Q: What is the target?

A: A CoA pyrophosphatase from Aquirufa, possibly one domain of it. The site spans strands, loops and some helix, mixing aromatic and aliphatic side chains with polar ones.

Q: Here is the target sequence: MKEFEPFKQIYRQILQKPEIKENAKQAAVAVLWVEIDEQEPHLILIERNQYDGHHSGQMALPGGKMDPTDQDLRETAAREVLEEIGVEIDSTSLEYITEHWIHVSNYWMTAFSIRINKKLSYDLNKREINRIFEIPVSFFQDSANLQPFEVSYDGNKILSPSFVYEGNLIWGATALIMYQLFHAEDN

And the starting nanobody: QVQLVESGGGLVQPGGSLRLSCAASGFTFSSYAMTWVRQAPGKGPEWIATIYPNGVTNYADSTKGRFTISRDNAKNTLYLQMTSLKPEDTALYYCARLEFYLLGEERIDYRGPGTQVTVSS

Co-folded model of the target and the binder:
């Protein structure tokens, strides 16, 4: 969609500056793509607890900051999935999707995906996670659900991708990743 | 100058209802997400509810089903309708304006002085 072109241009400029990544802290998130037999596939999002005004009920992909014990970012993603929702995944089966700079917090976030062909049993870390959402892939595929959302960058307002699932706003890096998976042309 | 001024607080009995208002000036109210936060004595701030420019609302679990956030853009006013009030709802309630930053950071950039709600028999 052309309305997101200013947003995409900022992203391209950031990727052309390797020092930004070199000076950022590392984080990883995982797209758990769950497809059980003939049922419609779904993705797993979490609602993080509100803490000190951060993430006011924001839906996010499971994941978190790199820990000194992680050998790579795939291990980071797998460890965080286990810690947050109690799901074991094989870190070597995680496939790279994209990476983004979260400029205000100075994190370089890498997103991975994994296909899961079994029903999941969750064990939520209730101190960090309010709840889980199992969102049908068809919801994200439907362009009628893709909406613009105003964000700020460098003193300017810019339109970014967003979705509203059952009254819950999805925006920011999570929405951008969903947009890239289902709506972005390869550029 | 951005200003947010809350009103409508007071003393109310358990089970009662109260409607808080937040008068906004100095900015394009309809273009901003607005939020209610409360702070009880000796405790940190607790997020209550947010309403976005597109009409989406989100609520903390502690007050979901009892509190309703709304806005009147023609009057530049934010509301919090509170029902089934409990003693643990006693707090200073303030409204705040949210700013959203590229790729997932949100912050309160302005807040009001707050209005006291006391739930006591």
């Amino acid at each position: 969609m052309k309305e997101f072109e200013p947003f995409k241009q900022i992203y391209r400029q950031i990727l052309q500056k390797p020092e930004i990544k070199e000076n950022a802290k590392q984080a990883a998130v995982a797209v758990l793509w769950v497809e059980i037999d003939e049922q419609e596939p779904h993705l797993i999002l979490i609602e993080r607890n509100q803490y000190d005004g951060h993430h006011s009920g924001q839906m996010a992909l499971p994941g978190g900051k790199m820990d000194p014990t992680d050998q790579d970012l795939r291990e980071t993603a797998a460890r965080e999935v286990l810690e947050e929702i109690g799901v074991e995944i094989d870190s070597t089966s995680l496939e790279y999707i994209t990476e983004h700079w979260i400029h205000v917090s100075n994190y370089w976030m890498t997103a991975f995906s994994i296909r899961i062909n079994k029903k999941l049993s969750y064990d939520l870390n209730k101190r960090e996670i309010n709840r889980i959402f199992e969102i049908p892939v068809s919801f994200f595929q439907d362009s009628a659900n893709l909406q613009p959302f105003e964000v700020s960058y460098d003193g300017n307002k810019i339109l970014s991708p967003s979705f509203v699932y059952e009254g819950n706003l999805i925006w920011g890096a999570t929405a951008l990743i969903m947009y890239q998976l289902f709506h972005a042309e390869d550029n | 100058q951005v200003q947010l001024v809350e009103s409508g607080g007071g003393l109310v009995q358990p089970g009662g209802s109260l409607r808080l208002s937040c008068a906004a000036s100095g900015f394009t109210f309809s273009s901003y997400a607005m939020t209610w936060v409360r702070q009880a004595p000796g405790k940190g701030p607790e997020w209550i509810a947010t309403i976005y420019p597109n009409g989406v609302t989100n609520y903390a679990d502690s007050t979901k089903g009892r509190f309703t956030i709304s806005r009147d853009n023609a009057k530049n006013t934010l509301y919090l309708q509170m029902t089934s009030l409990k003693p643990e709802d006693t707090a200073l309630y303030y409204c705040a304006r949210l700013e959203f930053y590229l790729l997932g950071e949100e912050r309160i950039d302005y807040r009001g002085p707050g209005t006291q709600v006391t739930v006591s028999s």

How do they meet?

A: Largely through CDR3, where binder F100 and L102 form backbone hydrogen bonds with target S152, and binder L103 with target A173. Numbering is sequential along each chain, with no antibody scheme. All structures and outcomes here come from computation, not measurement. Each mutant builds on the best design so far, the template.

Q: Evaluate E to D at position 99 with E to T at position 105.

A: Predicted affinity decreases, and no reliable pose emerges. In the template, binder E99 reaches target S152 and K157, and binder E105 hydrogen-bonds to target S105. Shorter side chains may not span those gaps.

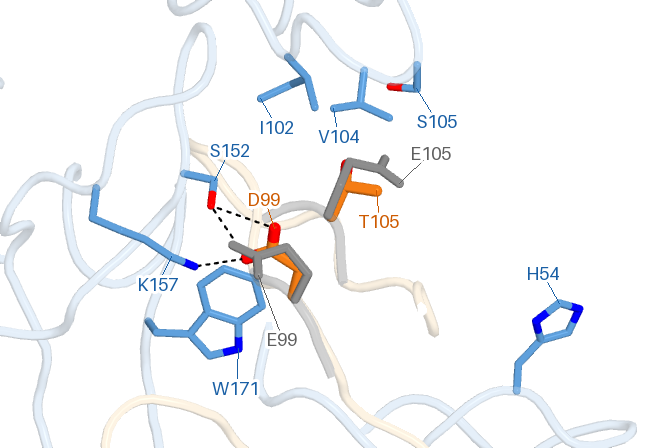
Binder E to D at position 99 and E to T at position 105 (old gray, new orange), with target S105, S152 and K157 (blue). The close-ups each come from a single predicted structure, whose polar contacts are dashed; only those that persist from model to model count as bonds in the text.

Q: Suppose L to P at position 103 were introduced. What would happen?

A: Binding would probably weaken. The pose is uncertain, but proline lacks the amide hydrogen that the bond to target A173 may need.

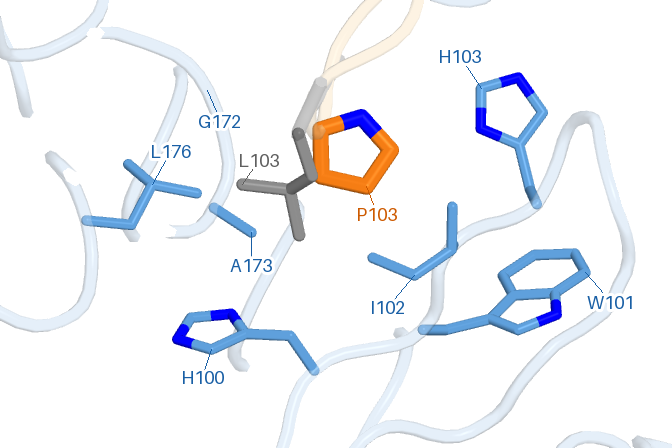
L to P at position 103, with target I102, A173 and L176.

Q: Would dropping the mutant with L to K at position 102, L to M at position 103 and R to W at position 107 mean missing a better binder?

A: No, predicted binding declines sharply, with no dependable pose. Lysine may sit poorly against target F7 and Y153, though any of the replacements could be responsible.

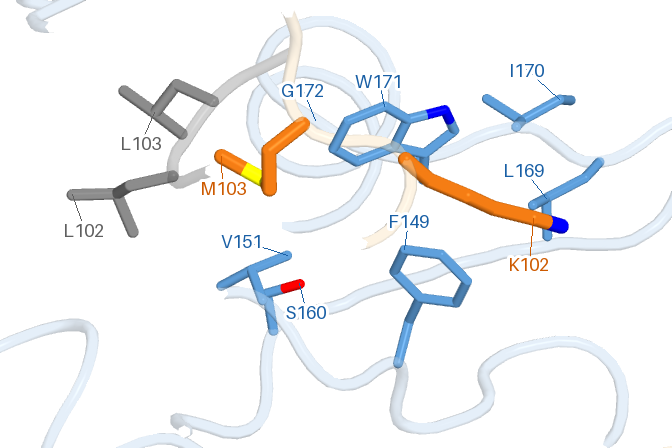
L to K at position 102 and L to M at position 103, overlaid on the template's pose, with target F149 and W171.

Q: Verdict on Y to I at position 101 with L to F at position 102?

A: Predicted neutral, so the template stays. Isoleucine still meets target V104, and phenylalanine keeps the leucine's contacts. Bonds to target G57 and K157 disappear without an evident net cost.

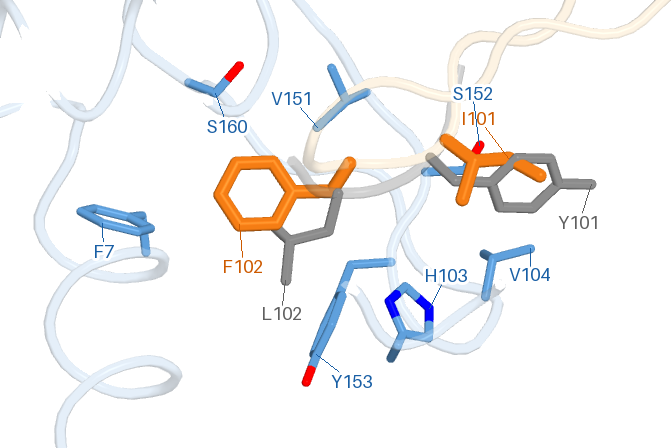
Y to I at position 101 and L to F at position 102, with target F7, V104 and Y153.

Q: What does V to I at position 56 with L to F at position 102 do?

A: Nothing notable; modelled binding holds steady. Isoleucine keeps the contact with target V164, and phenylalanine adds target I10, I14 and I158, while binder Y52 leaves target F149.

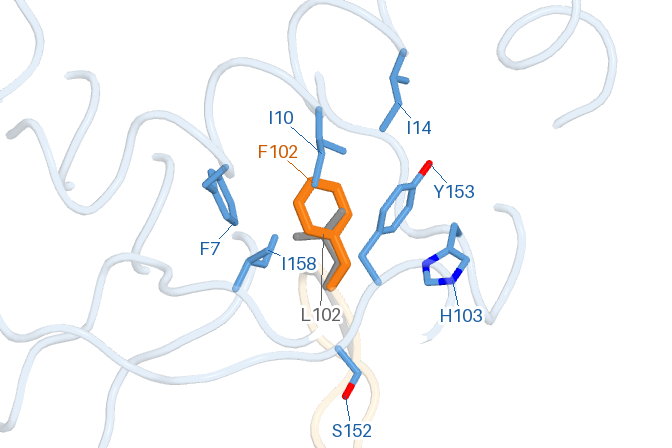
L to F at position 102, with target I10, I14 and I158.

Q: Evaluate E to D at position 99, L to D at position 102 and L to Q at position 103.

A: Computed affinity decreases, and the binder's placement is unclear. Both leucines lie against target F7, a surface that may disfavor polar substitutes.

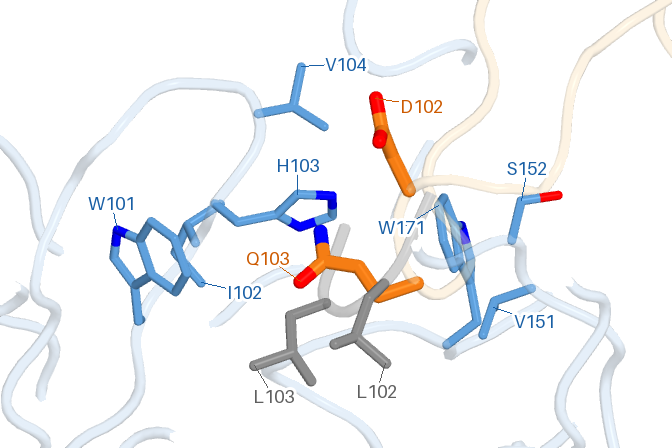
L to D at position 102 and L to Q at position 103, overlaid on the template's pose, with target I102 and S152.

Q: Suppose we combine F to L at position 100, L to K at position 102 and E to I at position 106?

A: Binding would probably weaken. Charge replaces a hydrophobic contact, and isoleucine cannot reproduce the glutamate's hydrogen bonds to target S56. Without a trustworthy pose, the cause stays open.

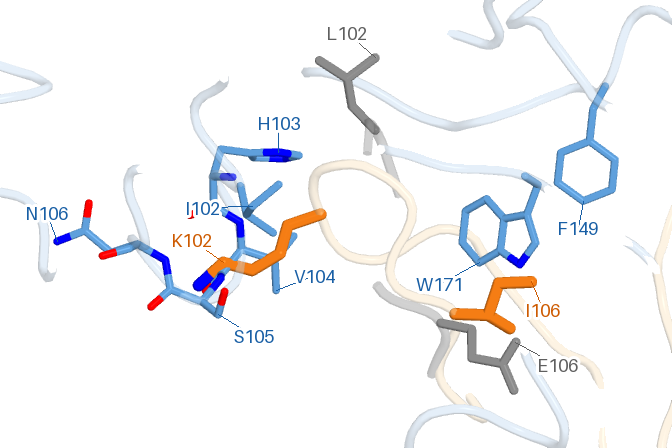
L to K at position 102 and E to I at position 106, overlaid on the template's pose, with target V104 and W171.

Q: Would skipping G to L at position 104 mean missing a better binder?

A: No, predicted binding declines and no pose is convincing. The glycine grazes target Q58, W171 and G172, where there is probably little room for leucine.

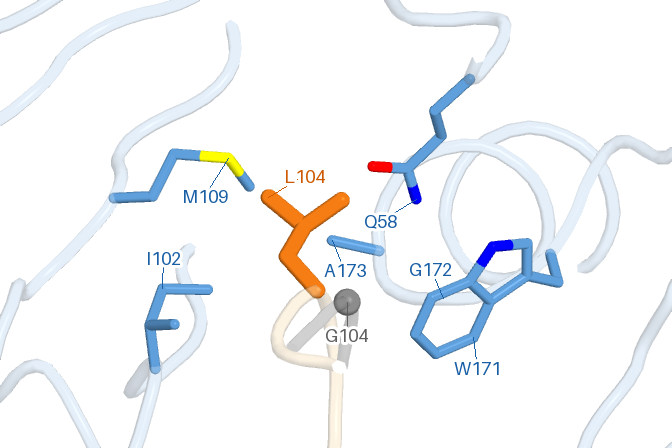
G to L at position 104, with target Q58, W171 and G172.

Q: Verdict on N to F at position 58, L to P at position 103 and E to Q at position 106?

A: Predicted detrimental, with an unsettled pose. The original residues hydrogen-bond to target G57, A173 and S56, respectively. This proline is unfavorable alone and may account for the loss.

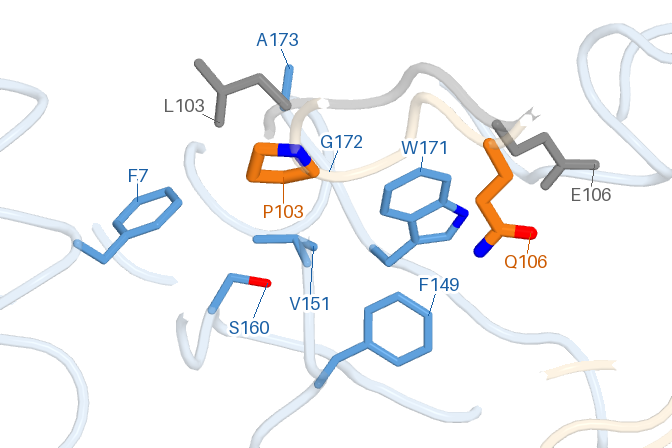
L to P at position 103 and E to Q at position 106, overlaid on the template's pose, with target W171 and A173.

Q: What does E to S at position 106 do?

A: Expected binding holds steady. Hydrogen bonds to target S56 give way to contact with target W171, suggesting that they are replaceable.

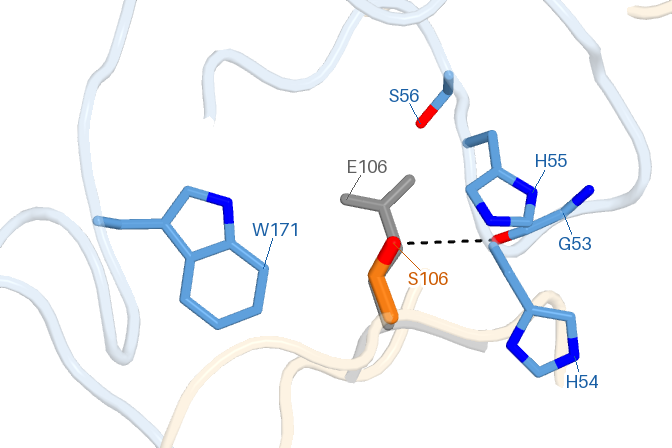
E to S at position 106, with target S56 and W171.

Q: Evaluate P to Q at position 53.

A: Predicted affinity increases, and this becomes the template. The CDR2 proline makes no lasting contact, whereas glutamine rests on target F149 and hydrogen-bonds to the backbone of target E150. Its reach and amide group plausibly explain the gain.

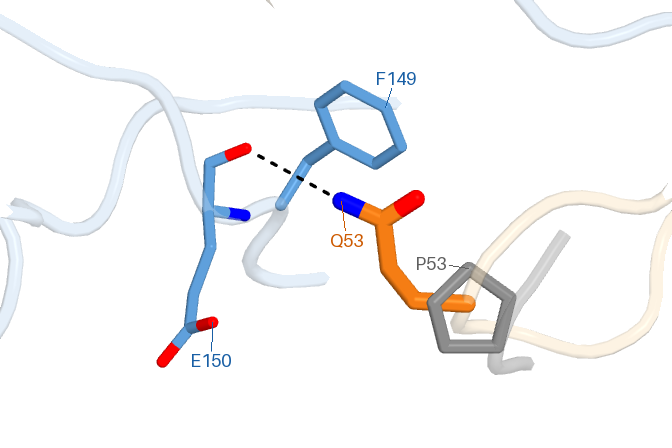
P to Q at position 53, with target F149 and E150.

Q: Suppose we introduce N to D at position 54, Y to V at position 101 and E to Q at position 106?

A: Binding would probably weaken greatly, and no clear pose emerges. Aspartate brings charge near hydrophobic target F149 and L169, valine may cover target V104 less well, and glutamine may alter a bond to target H55. Their effects cannot be separated.

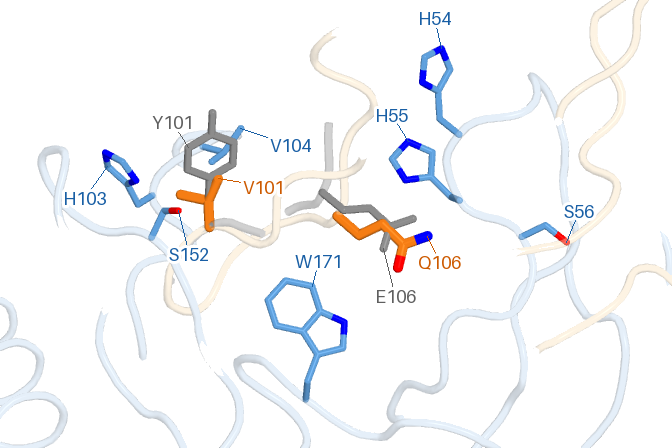
Y to V at position 101 and E to Q at position 106, with target H55 and V104.

Q: Would dropping E to I at position 99 with L to G at position 103 mean missing a better binder?

A: Yes, it is predicted to bind better, and both join the template. Isoleucine gives up the salt bridge to target K157. Glycine sheds the leucine's packing but keeps the backbone bond to target A173. Binder L102 gains target V151 and I158, while binder Q53 loses its contacts. The loop may settle differently, but the contacts alone don't explain the gain.

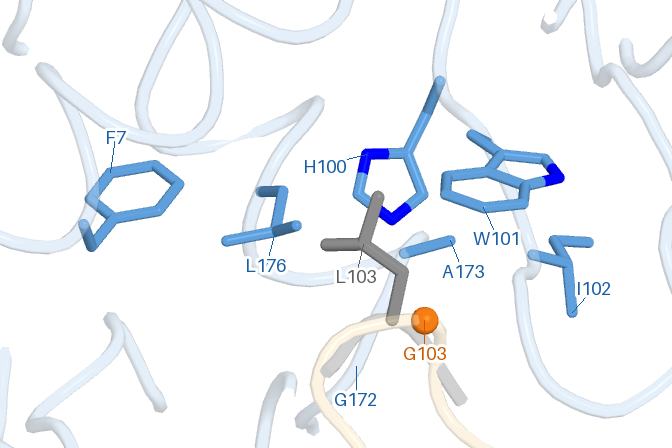
L to G at position 103, with target F7, I102 and A173.

Q: Verdict on G to Q at position 103?

A: Predicted detrimental. Glutamine keeps the backbone bond and adds packing against target W101 and I102, but binder E105 loses its hydrogen bond to target V104. Glycine's size or flexibility may suit the loop better.

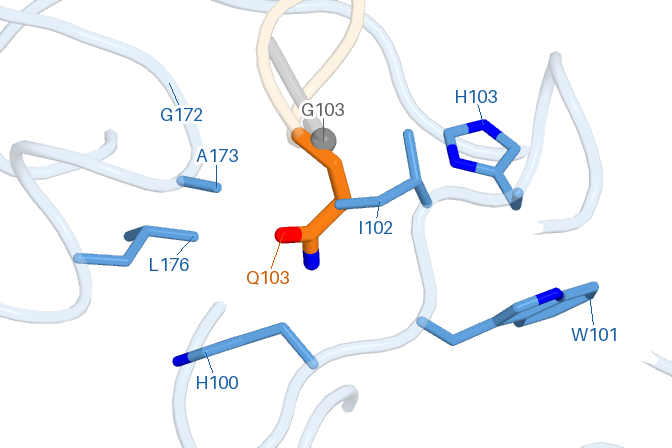
G to Q at position 103, with target W101, I102 and A173.

Q: What does Y to H at position 32 with G to R at position 104 do?

A: It weakens modelled binding. In CDR1, histidine loses the tyrosine's hydrogen bond to target K157. Arginine meets target I102 but approaches the similarly charged target R48. Either could hurt.

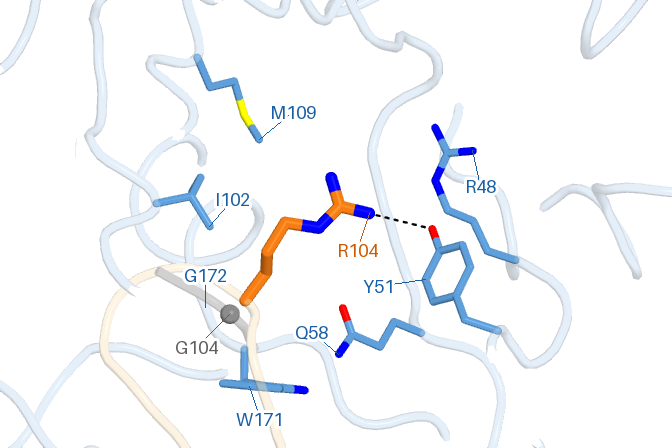
G to R at position 104, with target R48, Q58 and I102.

Q: Evaluate Y to Q at position 101.

A: Predicted affinity decreases sharply. Tyrosine lies across target H103, V104 and S152, of which glutamine retains only V104. This patch seems to prefer a large hydrophobic side chain.

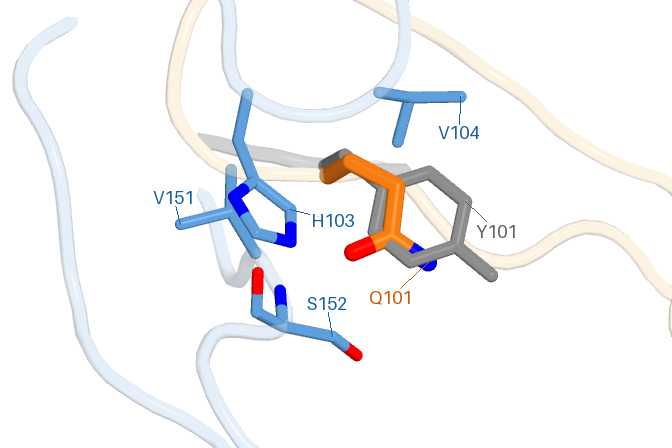
Y to Q at position 101, with target H103, V104 and S152.

Q: Suppose we combine Y to H at position 52, L to T at position 102 and I to V at position 108?

A: Binding would probably weaken greatly. Histidine loses target F149, valine loses a faint contact with target H54, and threonine trades target I158 for F7 and a hydrogen bond to target H103. Reduced hydrophobic bulk may be the shared cost.

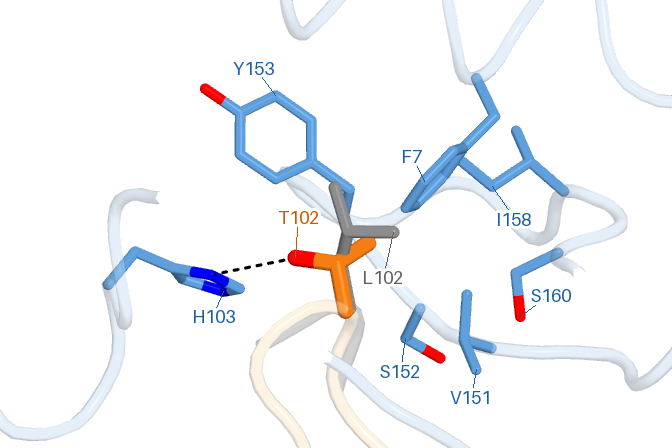
L to T at position 102, with target H103, Y153 and I158.

Q: Would omitting N to K at position 58, F to L at position 100 and L to P at position 102 mean missing a better binder?

A: Yes, predicted binding is far better, and all three carry forward. Asparagine only brushes the target, whereas lysine forms a salt bridge with target E47 and a hydrogen bond to the backbone of target G57. Leucine preserves the phenylalanine's contacts. Proline loses a backbone bond to target S152 but stays against target V151 and Y153, perhaps stiffening the loop. Binder Q53 regains its contacts. No replacement can be credited alone.

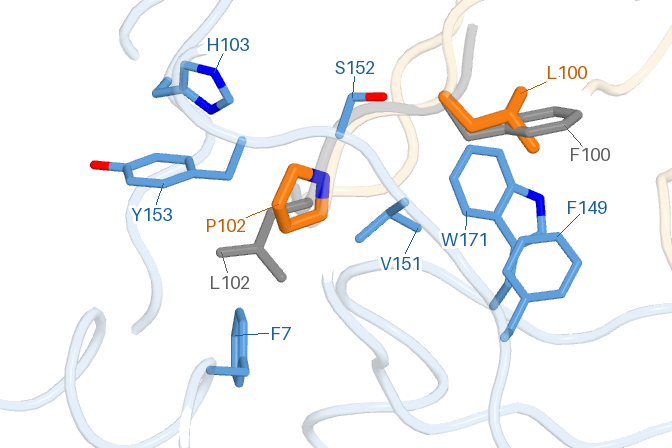
F to L at position 100 and L to P at position 102, with target F149, V151, Y153 and W171.

Q: Which design is best overall?

A: That mutant, predicted to bind far better than the start. It carries Q53, K58, I99, L100, P102 and G103.

Its sequence: QVQLVESGGGLVQPGGSLRLSCAASGFTFSSYAMTWVRQAPGKGPEWIATIYQNGVTKYADSTKGRFTISRDNAKNTLYLQMTSLKPEDTALYYCARLILYPGGEERIDYRGPGTQVTVSS

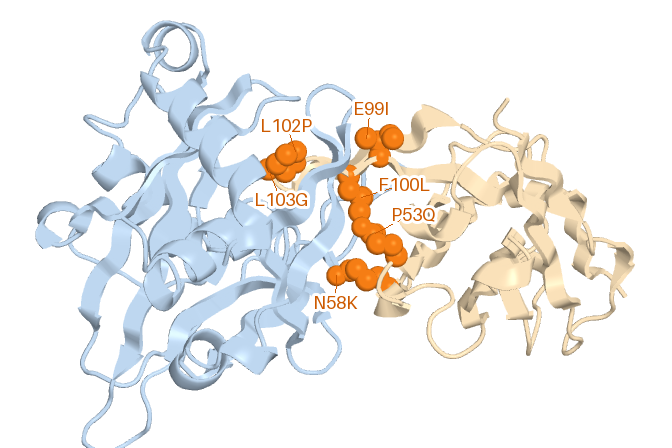
The final complex, target pale blue and binder pale orange, with side chains that differ from the start as orange spheres.

Q: What does this target want from a binder?

A: The predictions favor a CDR3 held by backbone bonds to target S152, A173 and Q58. Its hydrophobic stretch places binder L100 on target F149 and W171, binder Y101 on target H103 and V104, and binder P102 on target V151 and Y153. Glycines follow at positions 103 and 104, then binder E105 hydrogen-bonds to target V104 and S105.

In CDR2, they favor glutamine at position 53, reaching the target's E150 backbone. The best design also has tyrosine at position 52 against target F149 and lysine at position 58 facing target E47, though neither is tested alone.

They disfavor proline or glutamine at binder position 103, bulk at 104 and glutamine at 101. Polar or charged residues at 102 also look unfavorable, though they appear only alongside other replacements.